Substitutions in a nanobody against a Caldilineaceae nucleotidyltransferase

A histidine in a loop, with acidic and aromatic residues on either side of it, marks the site on this target, a nucleotidyltransferase family protein from a Caldilineaceae bacterium. All structures and effects here are computed rather than measured, with each effect reflecting how a structure prediction model rates the interface.

Target: MIQENAFAAVLDALNALEIPYMIVGSYASNYWGRPRMTHDADLVVELNASQATDPAQRLADEFHAPDFVIQEAAERGNHFNAIHLDTSFKIDFWLRKQTDYEEICFSRRVLGTMFERKVWLTSAEDIILSKLLWYKMSPVLDRQLQWDCLVDDGVNTTVVNKPKLLERIG

Starting nanobody: QVQLVESGGGLVQAGGSLRLSCAASGFPFDSYHMYWYRQAPGKEREWVAAINKSGDRAEYADSVKGRFTISRDNAKNTVYLQMNSLKPEDTAVYYCYVYQRTSYWGQGTQVTVSA

Predicted complex (target, then binder):
């Protein structure tokens, strides 16, 4: 897939530069659940503003992600995107927040295989926790409906370590 | 020496159109993606549009999508921004931009959209 080649190029740059990251969002859900087509790519990254130039220079031939954009996102603890200009494929980079929750989730990232490479991903349990926190913000959903929505989102509940998940919730 | 010189800014009524030009020199223009940014008074600089090296693909900020068109003429070393259906919120200094190992900015051209 042309989109997979663009995402793989970003992952190769992060691995080569040893920038800590984890795949989140739809690609992580597909890895742990039922695979389906997705057009969105999301990464959580840990980098400071002084580290912006190297990834920007590695990506500049194919992507829109200049160093001042990365630098400003890192200074604010915000996000930026890299747009693969020849395909319009967009990769969203989320700067890891300095909260206890975000730090613990990042520390629990796992090494997996995607695009014939070793890549870092958020854990299956933390995908479920993230989705539950999103549903908790919805005033109309209850806990059973929230679990059914996770199944509909393609989360494979058979790979989830329920004791680990319950520990993380509680 | 990289130089980017914008032109075509001015005062226009809401709903009107303007076409910006950016003349580029001092680098191999057709080997680089080109960009437009803008900055309104008291606000941060924001990305507006990008065009790839060959000019066959373009990307836009959501706030201008469908109204603005970026294009380039590699024979003339020039990038353009066609701005249609202009709104007062589009009032800003517009900058031509290239990333060549570091950021290079034009001096900017003022666009003012009156109600």

Numbering is sequential along each chain and follows no antibody scheme. Initially, the binder's Y35 and Y37 meet that histidine, target H64. CDR3 lies against target residues from A56 to F68, while CDR2 reaches target D61, D86 and S88. Each trial modifies the best design so far, called the parent.

1. What does A50L/R101T, spanning CDR2 and CDR3, do to the complex? Prediction: It is strongly destabilizing. In the parent, binder A50 only grazes target L85, and the backbone of R101 hydrogen-bonds to target Q57. Leucine may crowd the small site, or threonine may reshape the loop, but the variant has no reliable pose to distinguish these possibilities.

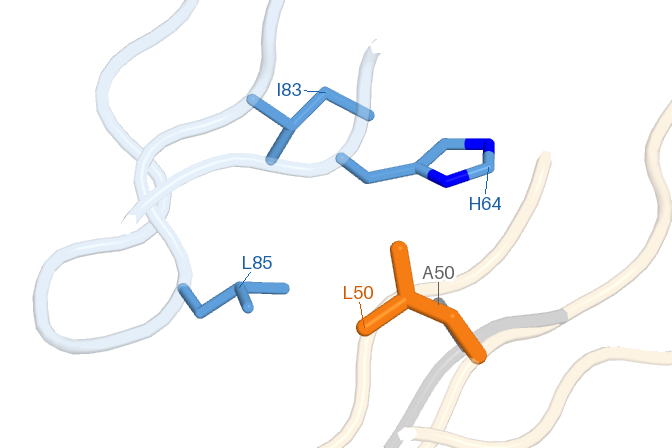
A50L is shown near target H64, I83 and L85, with the old side chain gray, the new one orange and target residues blue. Dashes in these pictures mark polar contacts in a single prediction; the description keeps to bonds found in a majority of the models.

2. How does Y97L/Y99H in CDR3 compare with the parent? Prediction: It ranks lower. Binder Y97 rests on target P66 and F68, while Y99 lies along target A56, Q57, A60 and P66 and hydrogen-bonds to D67. The smaller replacements may cover this surface less well, although their placement is uncertain.

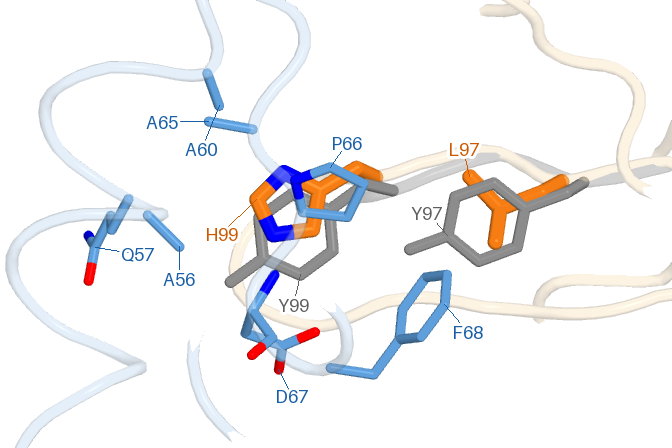
Y97L/Y99H is shown with target A60, P66, D67 and F68.

3. What if the same pair becomes Y97V/Y99W? Prediction: The change is highly deleterious. No dependable pose emerges. Valine may fall short of target P66 and F68, while tryptophan adds bulk and lacks the tyrosine hydroxyl suited to target D67.

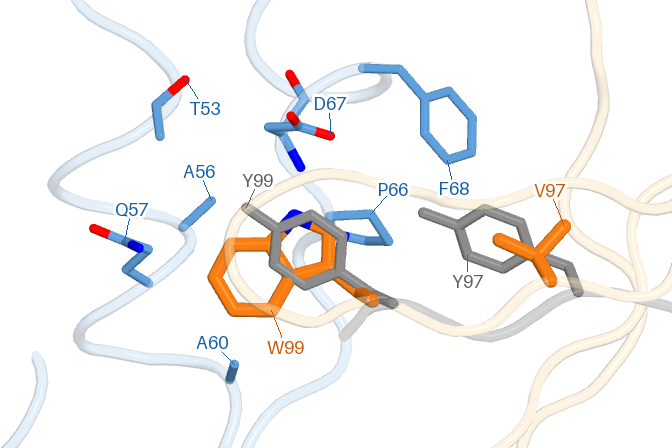
Y97V/Y99W appears beside target A56, P66, D67 and F68.

4. How does N52F/E59L/Y99S fare? Prediction: It ranks far lower. The parent's CDR2 residues N52 and E59 hydrogen-bond to target D86 and S88, respectively, which the new nonpolar side chains cannot do. Serine also removes the ring at binder position 99. With the variant's pose unresolved, any of these could be responsible.

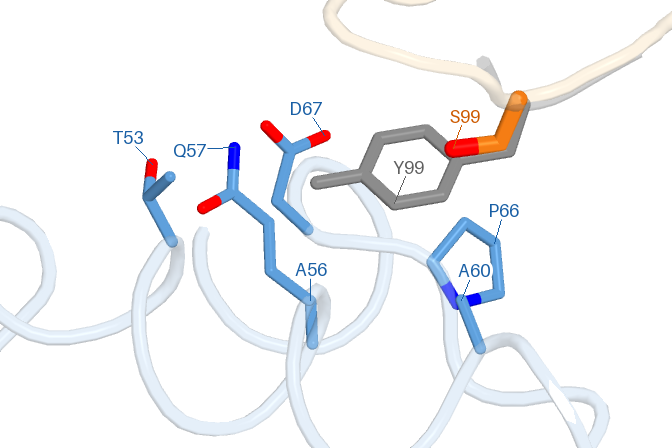
Y99S is laid onto the parent's pose near target A56, A60 and D67.

5. What follows from E59L/Y97F/Y99G? Prediction: The complex is greatly destabilized. Phenylalanine keeps a ring for target P66 and F68, but leucine gives up the polar group facing target S88, and glycine leaves no side chain for target D67. Glycine could also loosen CDR3, though there is no trustworthy pose to consult.

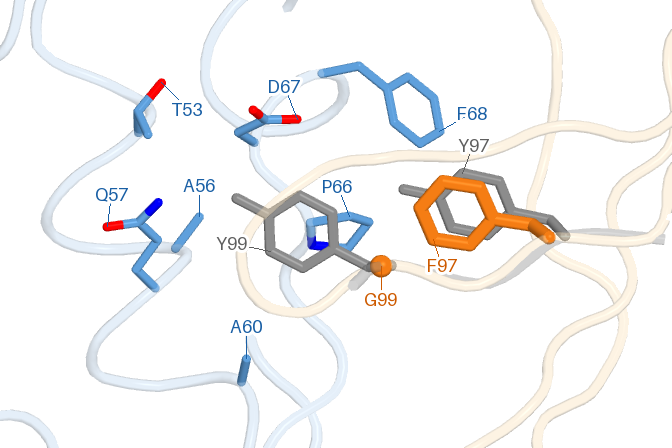
Y97F/Y99G is drawn with target A60, P66, D67 and F68.

6. Where does N52S/Y97S/Y99V rank? Prediction: It falls far below the parent. The binder's partner for target D86 is shortened, and both tyrosines beside target P66 are removed. Lost reach and packing are plausible causes, but the model cannot place the variant with confidence.

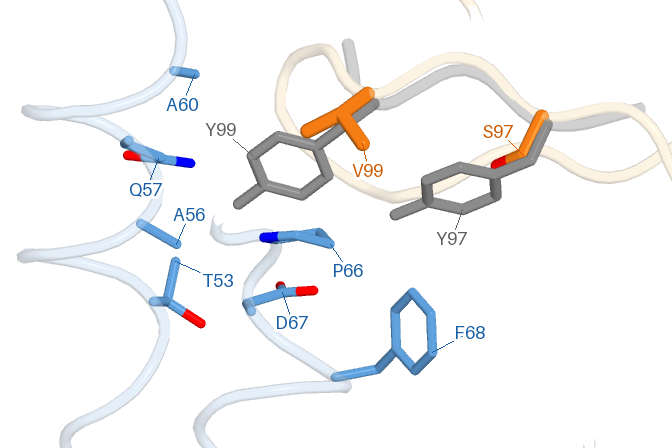
Y97S/Y99V is overlaid on the parent's pose beside target P66, D67 and F68.

7. What is the effect of R57Y/Y99H? Prediction: It is strongly deleterious. Binder R57 in CDR2 lies against target D86 and hydrogen-bonds to its backbone; the variant's contacts are uncertain. Y99H accompanies a smaller drop in trial 2, hinting that losing arginine near an acidic residue adds a cost, though neither trial isolates a substitution.

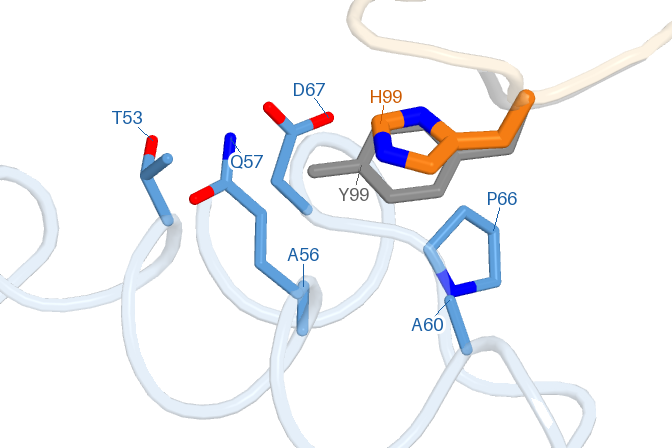
Y99H is placed on the parent's pose near target Q57, A60 and D67.

8. How does the complex respond to K53S/Y99D/S103H? Prediction: It is severely destabilized. Serine cannot keep the salt bridge from binder K53 to target D61. Aspartate would bring negative charge near target D67, and histidine adds bulk where binder S103 just brushes target D67 and F68. Unfavorable electrostatics is a reasonable guess in the absence of a settled pose.

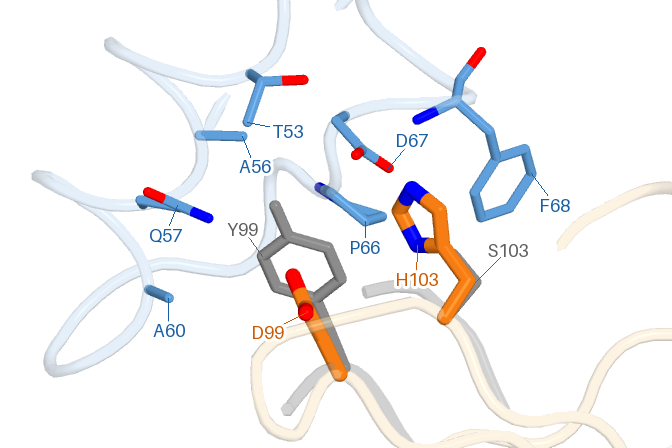
Y99D/S103H is laid onto the parent's pose by target P66, D67 and F68.

9. What happens with H33L/Y99Q/Q100L, in CDR1 and CDR3? Prediction: The complex is greatly stabilized, and this variant becomes the parent. Binder H33 touches target L85 and hydrogen-bonds to the backbone of D61; L33 trades that bond for packing across target D61, E62 and F63 while keeping L85. Binder Q99 covers less surface than tyrosine, but hydrogen-bonds to both the backbone and side chain of target D67, as suits an amide that can donate and accept. Binder L100 only skims target Q57. Elsewhere, the backbone of binder S103 gains a bond to target D67, while K53 loses its bond to the backbone of target D61. The contacts point toward L33 and Q99, but their contributions are not separated.

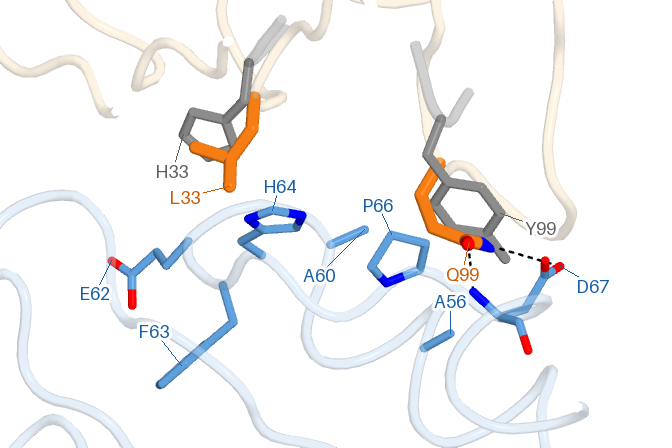
H33L/Y99Q is shown with target A56, A60, E62, F63 and D67.

10. What does Y32R/K53R, in CDR1 and CDR2, do? Prediction: It is beneficial, and both substitutions pass into the new parent. Binder R32 rests on target A60, as the tyrosine does. Where K53 simply lies against target D61, R53 also hydrogen-bonds to its backbone and forms a salt bridge with target E62. Binder L33 gains contact with target H64. Arginine's reach and multiple donors probably suit this acidic loop, and the added charge at position 32 may contribute.

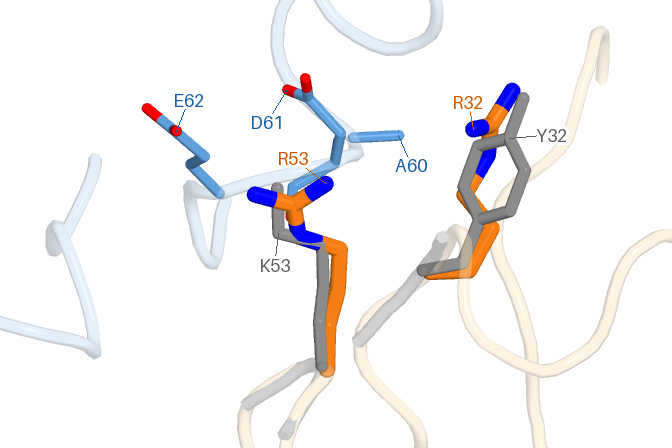
Y32R/K53R appears with target A60, D61 and E62.

11. How does Y35E/Y97N compare with this parent? Prediction: It ranks lower. In CDR1, E35 keeps the tyrosine's contact with target H64 and adds a hydrogen bond. However, binder N97 makes no consistent contact where Y97 covers target P66 and F68, and Q99 loses a bond to target D67. Uncovering that hydrophobic patch may outweigh the polar gains.

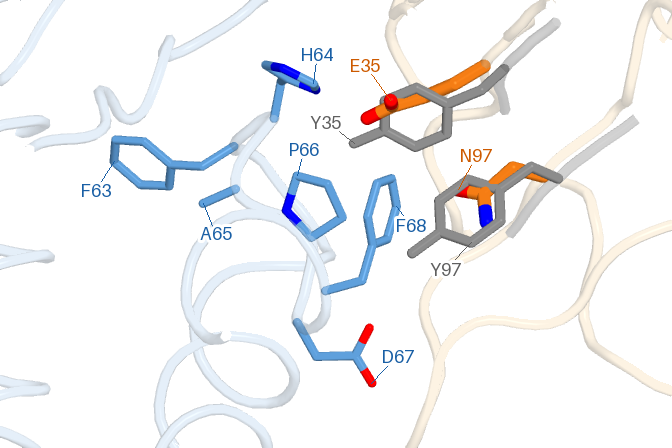
Y35E/Y97N is drawn beside target H64, P66, D67 and F68.

12. What results from R57K/Q99Y? Prediction: The pair is highly deleterious. Binder K57 lies against target D86 just as arginine does. Y99 spreads over more of the target and hydrogen-bonds to its Q57 and D67, but lacks glutamine's bond to the D67 backbone. Binder R32, L33 and R53 also lose packing against target A60, H64 and D61, respectively. The ring may shift how the binder sits, although lysine could share the blame.

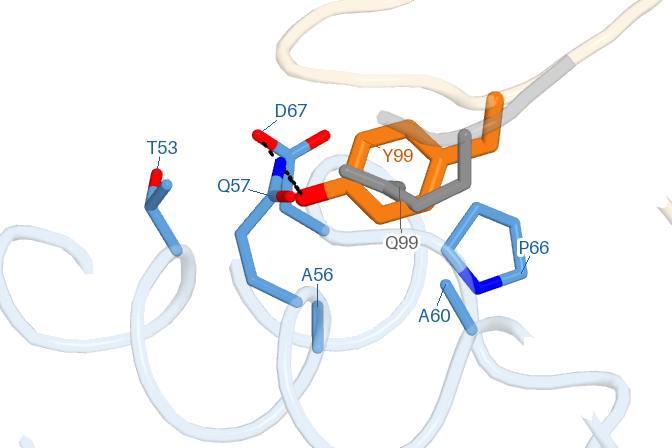
Q99Y is shown among target A56, Q57, A60, P66 and D67.

13. Where does Y35Q/R53H/Q99S place? Prediction: It ranks far lower. The binder gives up its ring against target H64, its arginine at target D61 and E62, and its amide at target D67. Histidine is mostly uncharged and serine is short, so both may be poor substitutes, but the new arrangement is undetermined.

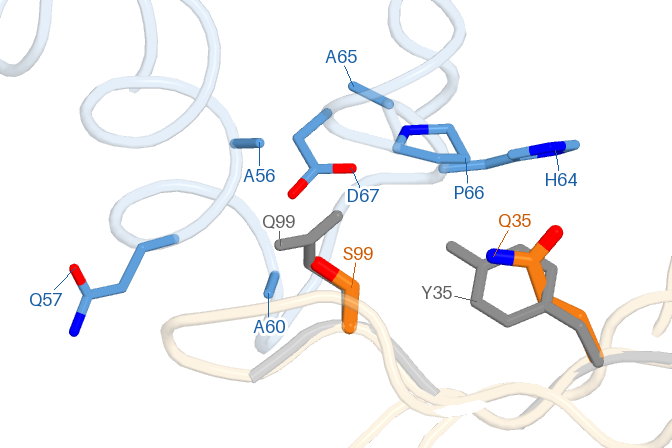
Y35Q/Q99S is overlaid on the parent's pose near target A60, H64 and D67.

14. How does L33M/Y35R/R53K affect the complex? Prediction: It destabilizes it sharply. Binder L33 and Y35 both pack against target H64, and flexible methionine and charged arginine may fit there poorly. Lysine may also forfeit the salt bridge from R53 to target E62. No reliable pose supports a choice among these explanations.

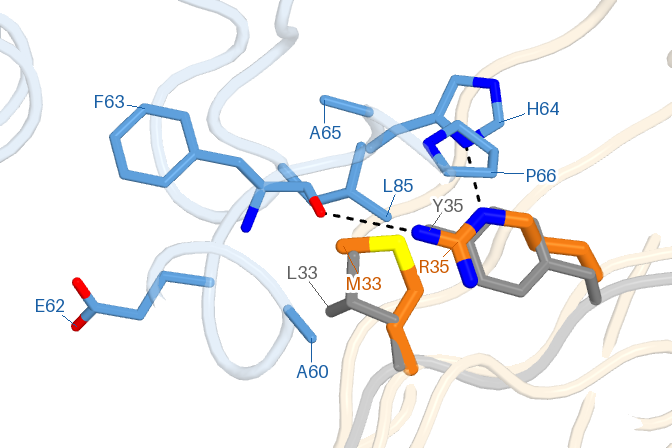
L33M/Y35R appears near target E62, F63, H64 and L85.

15. What about Y97K/R101L in CDR3? Prediction: The effect is strongly deleterious. Lysine would put a charge against nonpolar target P66 and F68, while leucine replaces the arginine lying on polar target Q57. Both look chemically mismatched, though the variant cannot be positioned with confidence.

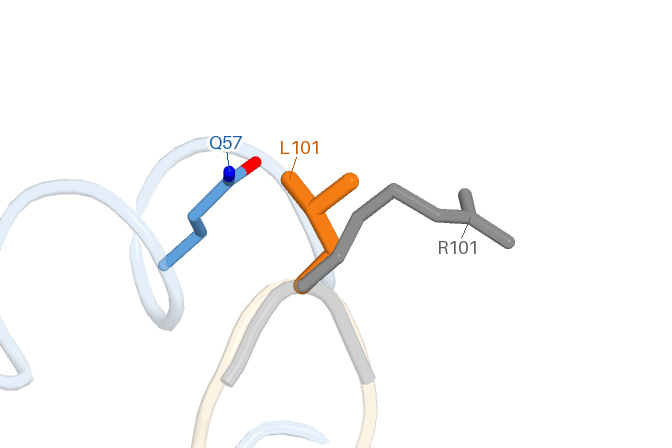
R101L is laid onto the parent's pose beside target Q57.

16. How does Q99V/R101Y fare? Prediction: This variant ranks much lower. Valine's side chain cannot reproduce glutamine's hydrogen bonding to target D67, and tyrosine puts a rigid, neutral ring in place of the arginine at target Q57. The pose is uncertain, and either change could matter.

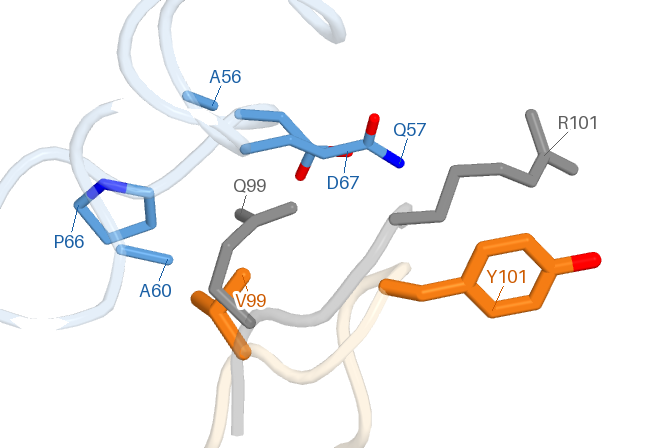
Q99V/R101Y is drawn with target A56, Q57, A60 and D67.

17. What comes of S31D/R101T/S103V? Prediction: The complex is strongly destabilized. Binder S31 in CDR1 lightly touches target D61, so aspartate there risks repulsion. Threonine may not reach target Q57, and valine lacks the hydroxyl that binder S103 offers target D67. These remain inferences, since no clear pose is found.

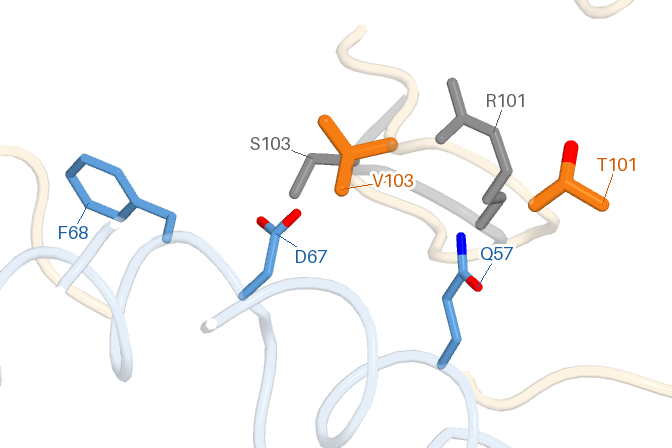
R101T/S103V is shown beside target Q57, D67 and F68.

The best design carries Y32R/H33L/K53R/Y99Q/Q100L, from trials 9 and 10. It ranks far higher than the start, and its interface is predicted with confidence.

Final nanobody: QVQLVESGGGLVQAGGSLRLSCAASGFPFDSRLMYWYRQAPGKEREWVAAINRSGDRAEYADSVKGRFTISRDNAKNTVYLQMNSLKPEDTAVYYCYVQLRTSYWGQGTQVTVSA

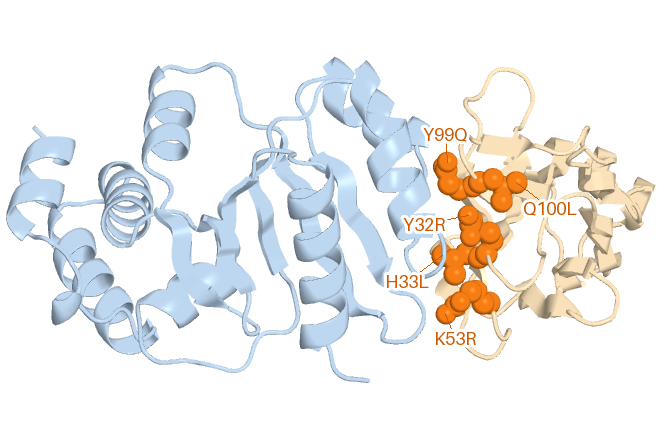
The whole final complex is shown with the target pale blue, the binder pale orange and the side chains that differ from the start as orange spheres.

For this target, the predictions favor a binder that combines nonpolar packing with hydrogen-bond donors facing the acidic residues. Because every trial combines substitutions, the preference at each position is inferred. Packing comes from leucine at binder position 33 along target D61 to H64 and L85, tyrosine at 35 against target H64, and aromatic Y37, Y97 and W105 around target F68. The polar contacts favor arginine at binder position 53 for target D61 and E62, and glutamine at 99 with serine at 103 for target D67. Binder N52, E59 and R101 remain as partners for target D86, S88 and Q57, respectively.

The predictions disfavor combinations that remove the ring at binder position 35 or 97, replace R101, or add acidic side chains near target D61 or D67. At position 99, they favor a side chain that can bond to the target's backbone over one that simply covers more surface.